# Designing a nanobody against a DUF1822 protein

The target is a DUF1822 family protein from Cyanophyceae, and the sequence used here may be a single domain of it. The binding site lies mostly on strands, with some neighbouring loops, and mixes hydrophobic and charged side chains.

Target sequence: MKLIFSVRTDPQPSEPTVKRAKLFDVEFQLGRQPAVLLMAITPETEQKVGVLVQLHPANGETYLPTNFQLSLLTETGEILQTVQSRSQDNYIQLKRFRGLVGERFNLQLRLGSTSIKESFTI

The binder is a nanobody (VHH) of 124 residues.

Starting sequence: QVQLQESGGGLVQAGGSLRLSCATSTHISSIDAMAWFRQAPGKEREFVAVLRISTGSTDYANSVKNRFTISRDNAKNTVYLQMNSLKPEDTAVYYCAAALEVSLRVPPEEFDNWGQGTQVTVSS

The predicted pose of the binder on its target:
């Protein structure tokens, strides 16, 4: 299970809280196909964050393989979104989603008959 | 941000049926989830049914399961609640609600757009 860091806020109580996105990547190997997930975590409230997820090719490749699927699943396995690459996609992206600090979700990657699922905690 | 308008409420005898409609001011595909809630006099607002637009998945409160069905008509930007086998305890103001952004859970707090409600009265 991989943890997603919460975003730090400005500690100065007399000023507005400044929202900052945190970026990080997660490398995967799907059979012989490497890939990189990029995630941006943006605070919305003290308890809520917005999450943006992109799947990118690795090893300096320009395009994803065709039909590379990225799915967002709830902790209980409900599929909330699925996106799939086409020819000449530089990356694919989930629609932005929201979660509470401490909530868990899964991302599933599928290419052909090979798939992996990774768990994350906000 | 989105306007919601309920219709189809009214007076019906126990065992009867009604269909509620909720028209949206925007294309329904821009909405993550649509839901129905109800509130009887002196009670808290309670969940009735939810439809996640992007996936088509549905869920229902136990008290209405197998009697009520949530559905949609994309061409009319409308969500429906078909209510069958109505009971006097189904008497309430029914509210349509929308959650525009995808959320891991869809609790009542994630519904930030609400209609004004339509009265359903079930007589014995």
């Amino acid at each position: 299970m991989k943890l997603i860091f919460s975003v730090r806020t400005d500690p100065q109580p007399s000023e507005p809280t400044v929202k900052r996105a945190k970026l990080f990547d997660v490398e995967f190997q799907l059979g012989r196909q490497p890939a990189v997930l990029l995630m941006a975590i943006t605070p919305e409230t003290e308890q809520k964050v917005g999450v943006l997820v992109q799947l990118h090719p690795a090893n300096g490749e320009t395009y994803l393989p065709t039909n590379f699927q990225l799915s967002l699943l709830t902790e209980t396995g409900e599929i909330l979104q699925t996106v799939q690459s086409r020819s000449q996609d530089n990356y694919i992206q989930l629609k932005r989603f929201r979660g509470l600090v401490g909530e868990r979700f899964n991302l599933q990657l599928r290419l052909g008959s090979t798939s992996i699922k990774e768990s994350f905690t906000i | 941000q989105v306007q919601l308008q309920e219709s189809g409420g009214g007076l019906v005898q126990a065992g009867g049926s009604l269909r509620l409609s909720c028209a949206t001011s925007t294309h329904i595909s821009s909405i993550d989830a649509m839901a129905w809630f109800r509130q009887a006099p002196g009670k808290e607002r309670e969940f009735v049914a939810v439809l996640r637009i992007s996936t088509g998945s549905t869920d229902y409160a136990n008290s209405v399961k197998n009697r009520f069905t949530i559905s949609r008509d994309n061409a009319k930007n409308t969500v429906y609640l078909q209510m069958n086998s109505l009971k006097p305890e189904d008497t309430a103001v029914y509210y349509c609600a929308a959650a525009l952004e995808v959320s891991l859970r869809v609790p009542p707090e994630e519904f930030d757009n609400w209609g004004q409600g339509t009265q359903v009265t079930v007589s014995s």

Every structure and binding effect described here is computed, and nothing has been measured. Numbering runs sequentially along each chain and follows no antibody scheme.

At the start, the binder's CDR2 loop meets target E78 and L80. Its CDR3 loop lies against the target stretch from K95 to F105, making backbone hydrogen bonds with target R98. Each mutant is built from the reference, meaning the best design so far, and is compared with it.

## 1. V to I at position 102

Binder V102, in CDR3, packs against target K95 and F97 and shares a backbone hydrogen bond with target R98.

The substitution is predicted to boost binding, and the mutant becomes the reference. I102 keeps those contacts and also reaches target L80 and Q81. Isoleucine is branched like valine but a carbon larger, so it probably fills spare room without disturbing the backbone.

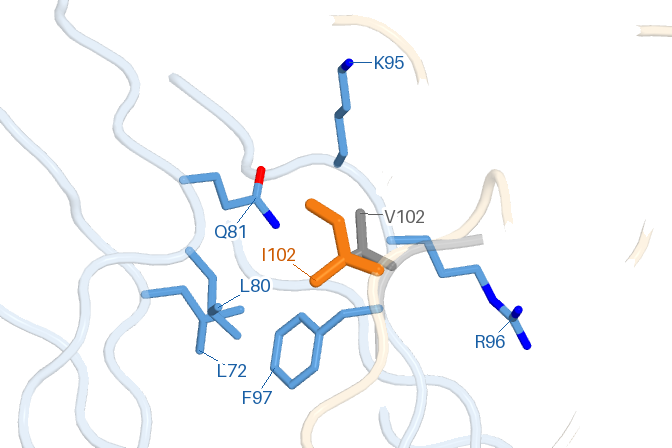
V to I at binder position 102 near target L80, Q81, K95 and F97, with the old side chain gray, the new one orange and target residues blue. In every panel, a dashed line is a polar contact in that particular model; the text follows the consensus of the predictions, so the two can differ.

## 2. T to I at position 55

In the reference, CDR2 residue T55 rests against target E78.

Computed binding goes down, so threonine stays. I55 packs against target L80 instead of E78. That pairing looks chemically reasonable, and the contacts alone do not explain the loss.

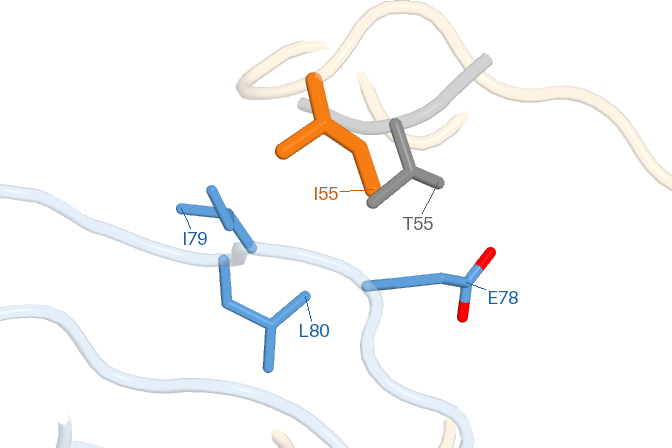
T to I at binder position 55, beside target E78, I79 and L80.

## 3. E to D at position 101

Binder E101, in CDR3, forms salt bridges with target R96 and R98 and packs against R98. It also sits near the like charge of target E44.

This mutant is predicted to bind more weakly and is set aside. D101 holds on to R98 but loses R96. The charge is unchanged, so the likely problem is reach: aspartate seems too short to serve both arginines.

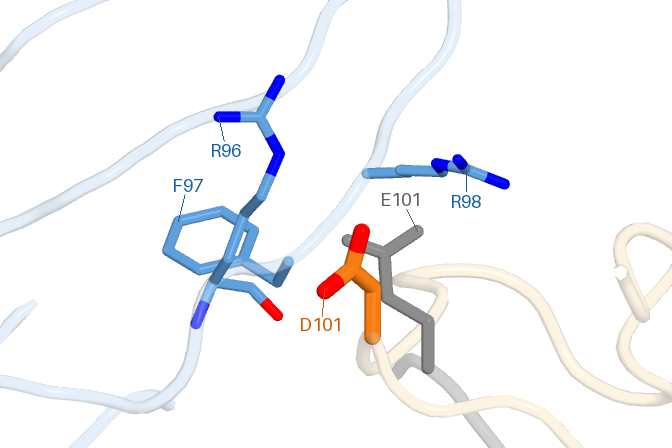
E to D at binder position 101, with target R96, F97 and R98.

## 4. P to I at position 107

Binder P107, in CDR3, has no lasting contact with the target.

The mutant is superior by the score and replaces the reference. I107 only grazes target L100 and E103, but other contacts shift. Binder R52 gains a salt bridge with target E78, binder L104 reaches target L72, and binder E109 gains a backbone hydrogen bond with target K48. Binder T55 leaves E78, and binder E110 loses its salt bridge with K48. Proline restricts the backbone, so removing it may let the loop settle into a better fit.

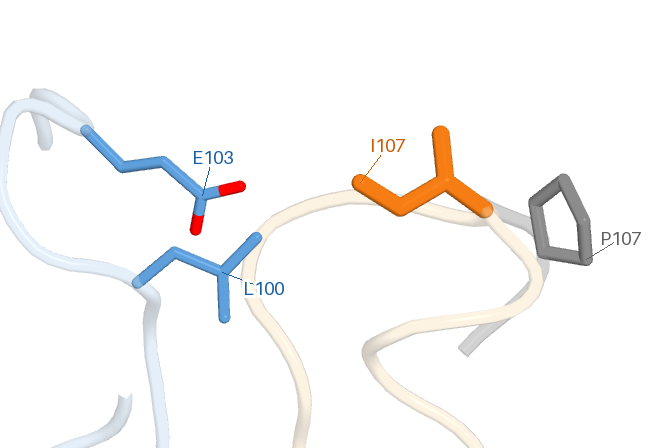
P to I at binder position 107, near target L100 and E103.

## 5. T to I at position 55 and E to S at position 110

Binder T55 now only brushes target I79 and L80. In CDR3, binder E110 packs against target L100, close to the like charge of target E103.

Together these substitutions are predicted to boost binding, and both are carried forward. I55 packs against L80, while S110 lightly touches target R98 and E103. Relief of charge repulsion is a plausible cause. Although I55 alone was unfavorable earlier, the reference has since changed, so neither substitution can be given the credit.

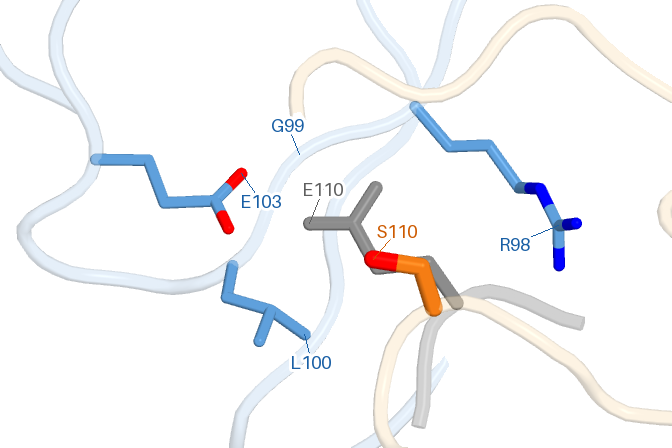
E to S at binder position 110, with target R98, G99, L100 and E103.

## 6. L to Q at position 104

Binder L104, in CDR3, nestles among target L72, F97, G99, E103 and F105, and its backbone hydrogen bonds with that of target R98.

Computed binding goes down sharply, and leucine is retained. The mutant has no reliable modelled placement on the target, so its contacts cannot be read. A polar amide is probably a poor occupant of this largely hydrophobic pocket.

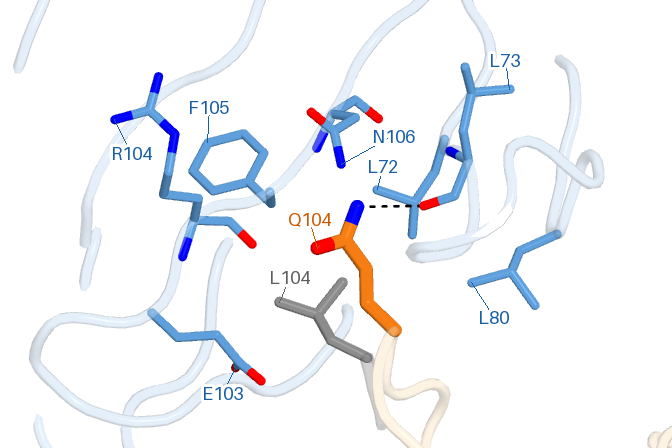
L to Q at binder position 104, with target L72, L80, E103 and F105 among the residues drawn.

## 7. S to I at position 103

Binder S103, in CDR3, makes only glancing contact with target L80 and R98.

The mutant is predicted to bind more tightly and becomes the reference. I103 touches the same residues just as lightly. Elsewhere, binder I102 gains packing against target K95 and binder I107 against target L100, while binder L104 loses its contact with target G99 and its backbone hydrogen bond with R98. The benefit may be indirect, with the branched side chain favoring a useful loop shape.

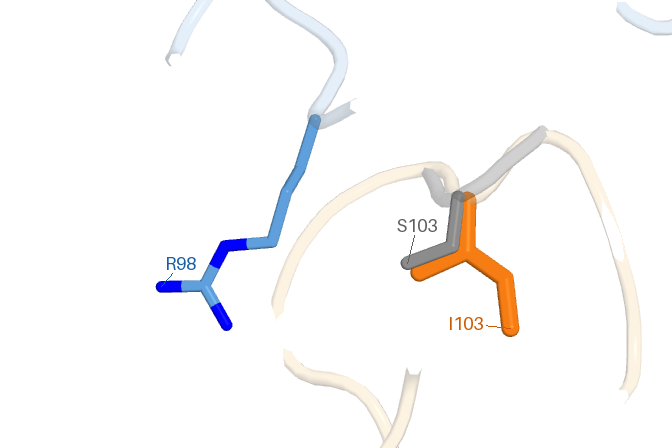
S to I at binder position 103, beside target R98.

## 8. I to D at position 103

The newly placed binder I103 sits at the edge of contact with target L80 and R98.

This mutant is far inferior by the score, so isoleucine remains. D103 packs against R98 and forms a salt bridge with it. Binder L104 recovers its backbone bond with R98 and its contact with target G99, while binder I102 loses target K95. These contacts do not account for so large a drop. Aspartate may suit the loop's shape poorly or be costly to strip of water, and a new salt bridge is no guarantee of improvement.

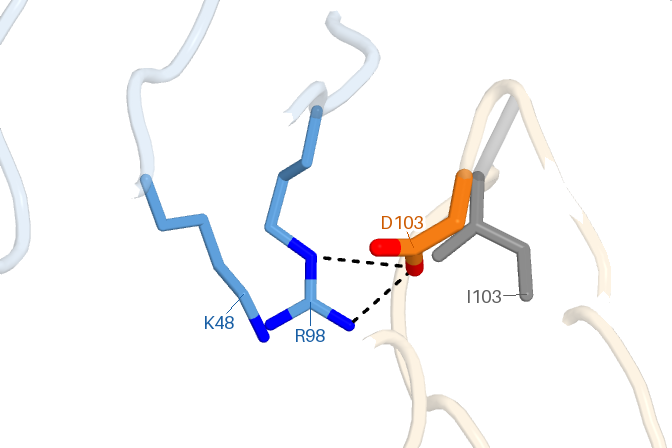
I to D at binder position 103, with target K48 and R98.

## 9. S to D at position 110

Binder S110 lies in light contact with target L100 and E103.

The substitution is predicted to diminish binding and is dropped. D110 packs against L100 and gains a backbone hydrogen bond with target R98, but it returns a negative charge to the vicinity of E103. Binder I107 loses L100, and binder L104 regains target G99. Repulsion is a likely cause, consistent with the gain when E110 was replaced as part of a pair.

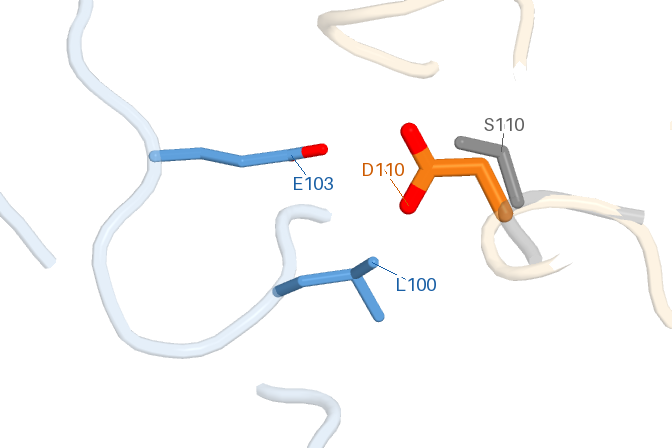
S to D at binder position 110, near target L100 and E103.

## 10. D to S at position 32

Binder D32, in CDR1, just reaches target K95.

Computed binding is essentially unchanged, and the reference stands. S32 makes no persistent contact. Despite their opposite charges, the aspartate and lysine apparently contribute little as a pair.

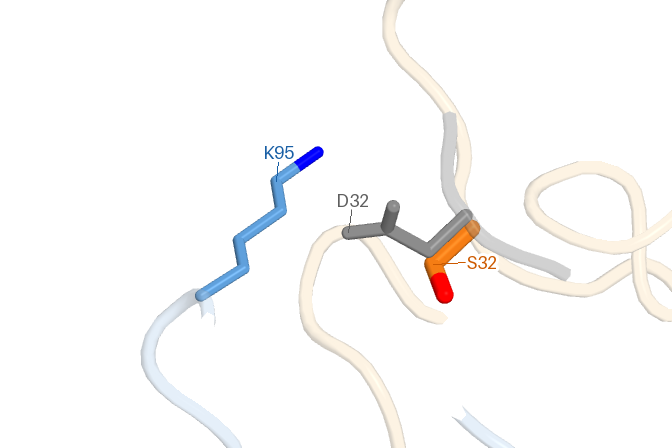
D to S at binder position 32, near target K95.

## 11. I to L at position 102 and L to F at position 104

Binder I102 packs against target L80, Q81, K95 and F97. Binder L104 contacts target L72, F97, E103 and F105.

The mutant is predicted to bind much more weakly, and neither substitution is kept. L102 retains Q81, F97 and the backbone bond with target R98, but loses L80 and K95. F104 leaves L72 and F97 and spreads toward target L73, T74, E75, L80 and R104. Both side chains are still hydrophobic, which points to shape as the problem, though this mutant cannot separate their effects.

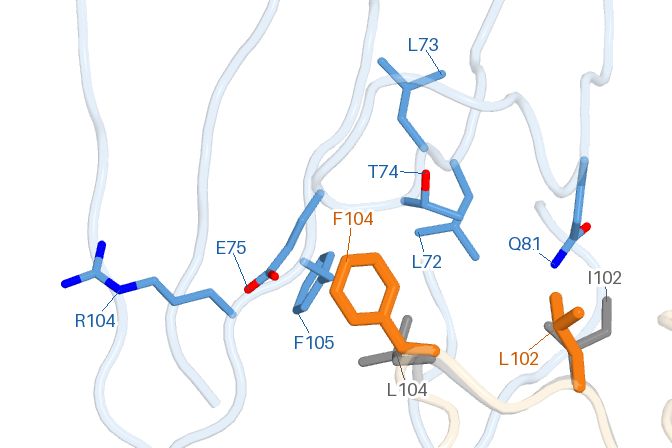
L to F at binder position 104 and I to L at position 102, with target L72, T74, E75, Q81 and F105 among the residues drawn.

## 12. L to Y at position 104 and R to K at position 105

Binder L104 occupies the pocket formed by target L72, F97, E103 and F105. Its neighbour, binder R105, packs against E103 and forms a salt bridge with it.

Computed binding goes down steeply, leaving the reference in place. Y104 keeps the pocket contacts, extends to target L73 and T74, and hydrogen bonds with target L73, R98 and N106. K105 still touches E103, but its salt bridge moves to target E75. The added bonds may fail to repay the cost of accommodating a bulky, polar ring, although the lysine could also be responsible.

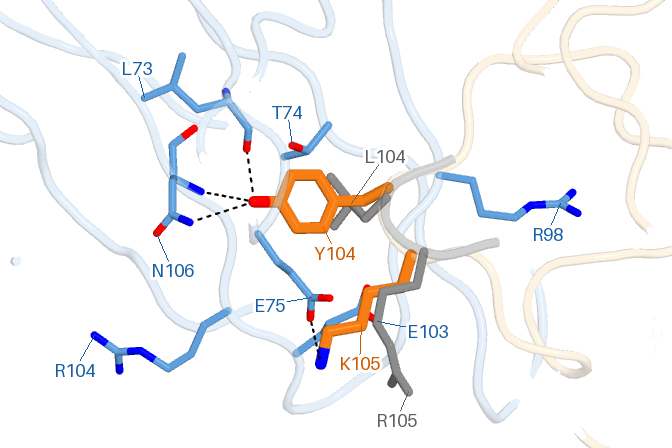
L to Y at binder position 104 and R to K at position 105, with target L73, T74, E75, E103 and N106 among the residues drawn.

## 13. R to N at position 105

Binder R105 meets target E103 through both packing and a salt bridge.

The score puts this mutant about level with the reference, so arginine stays. N105 packs against E103 and hydrogen bonds with it. A neutral polar partner seems able to stand in for the positive charge.

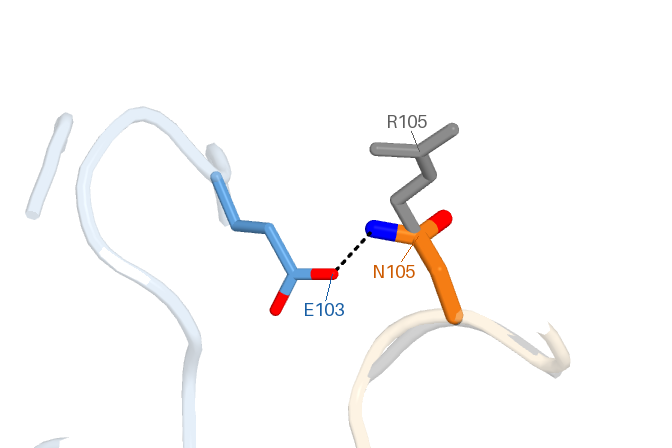
R to N at binder position 105, beside target E103.

## 14. D to W at position 32 and R to D at position 52

Binder D32 grazes target K95. In CDR2, binder R52 forms a salt bridge with target E78 and packs against target L80.

Predicted binding hardly moves, and the pair is not adopted. Neither W32 nor D52 stays in contact with the target. Binder I55 also loses L80, binder E101 loses its salt bridge with target R98, and binder I107 loses target L100. The contacts do not explain why this costs so little. CDR2 may be secondary, or the substitutions may offset each other.

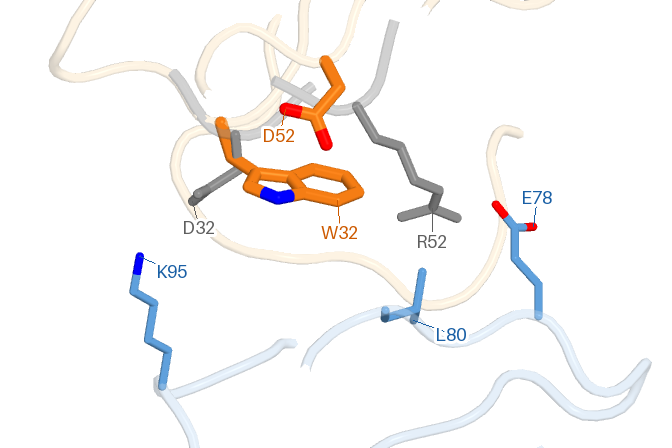
R to D at binder position 52 and D to W at position 32, with target E78, L80 and K95.

## 15. L to F at position 104

Binder L104 packs against target L72, F97, E103 and F105, and this time it is the only residue changed.

The mutant is inferior by the score, so leucine is kept. F104 retains those partners and adds target T74, L80 and G99. Binder R105 gains a backbone hydrogen bond with E103, but binder I102 loses target K95. The ring may crowd the pocket and shift the loop. The drop is smaller than in mutant 11, suggesting that leucine at position 102 added to the loss there.

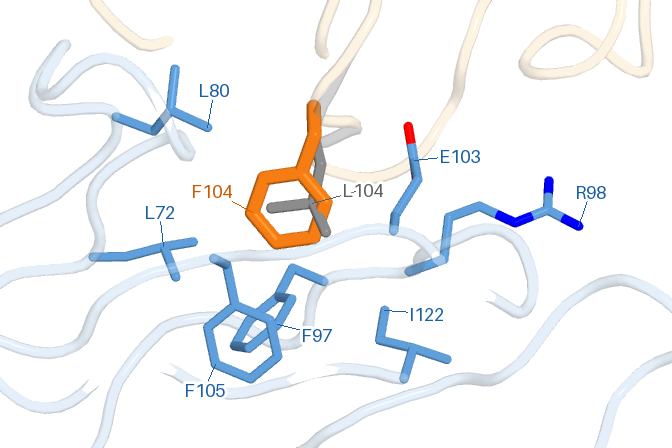
L to F at binder position 104, with target L72, L80, F97, E103 and F105 among the residues drawn.

## What this target wants from a binder

The best design is mutant 7, which carries T to I at position 55, V to I at 102, S to I at 103, P to I at 107 and E to S at 110. It is predicted to bind far more tightly than the starting nanobody, and its interface is modelled with confidence.

Final sequence: QVQLQESGGGLVQAGGSLRLSCATSTHISSIDAMAWFRQAPGKEREFVAVLRISIGSTDYANSVKNRFTISRDNAKNTVYLQMNSLKPEDTAVYYCAAALEIILRVIPESFDNWGQGTQVTVSS

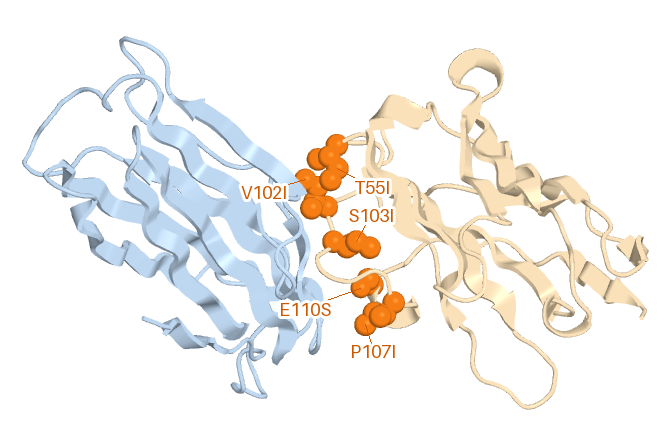
The whole final complex, with the target pale blue, the binder pale orange and the side chains that differ from the start as orange spheres.

The predictions favor an interface carried by well-fitted aliphatic side chains in CDR3. Binder position 104 does best with leucine, set against target L72, F97 and F105. Position 102 does best with isoleucine, which spans target L80, Q81, K95 and F97 while its backbone bonds with R98. Isoleucine is also favored at 103 and 107, perhaps through loop shape as much as direct contact.

Around this core, the predictions prefer glutamate at binder position 101, long enough to reach target R96 and R98, and a small neutral residue at 110. Binder D112 also forms salt bridges with target K48 and R98, though it was never varied. Position 105 accepts arginine or asparagine opposite target E103, and position 32 appears tolerant. Binder R52 and I55 both pack against target L80, but neither is shown to be essential.

The computed results argue against glutamine or aromatic rings at binder position 104, against aspartate at 101, 103 or 110, and probably against leucine at 102. On this site, they reward a good fit more consistently than extra hydrogen bonds or salt bridges.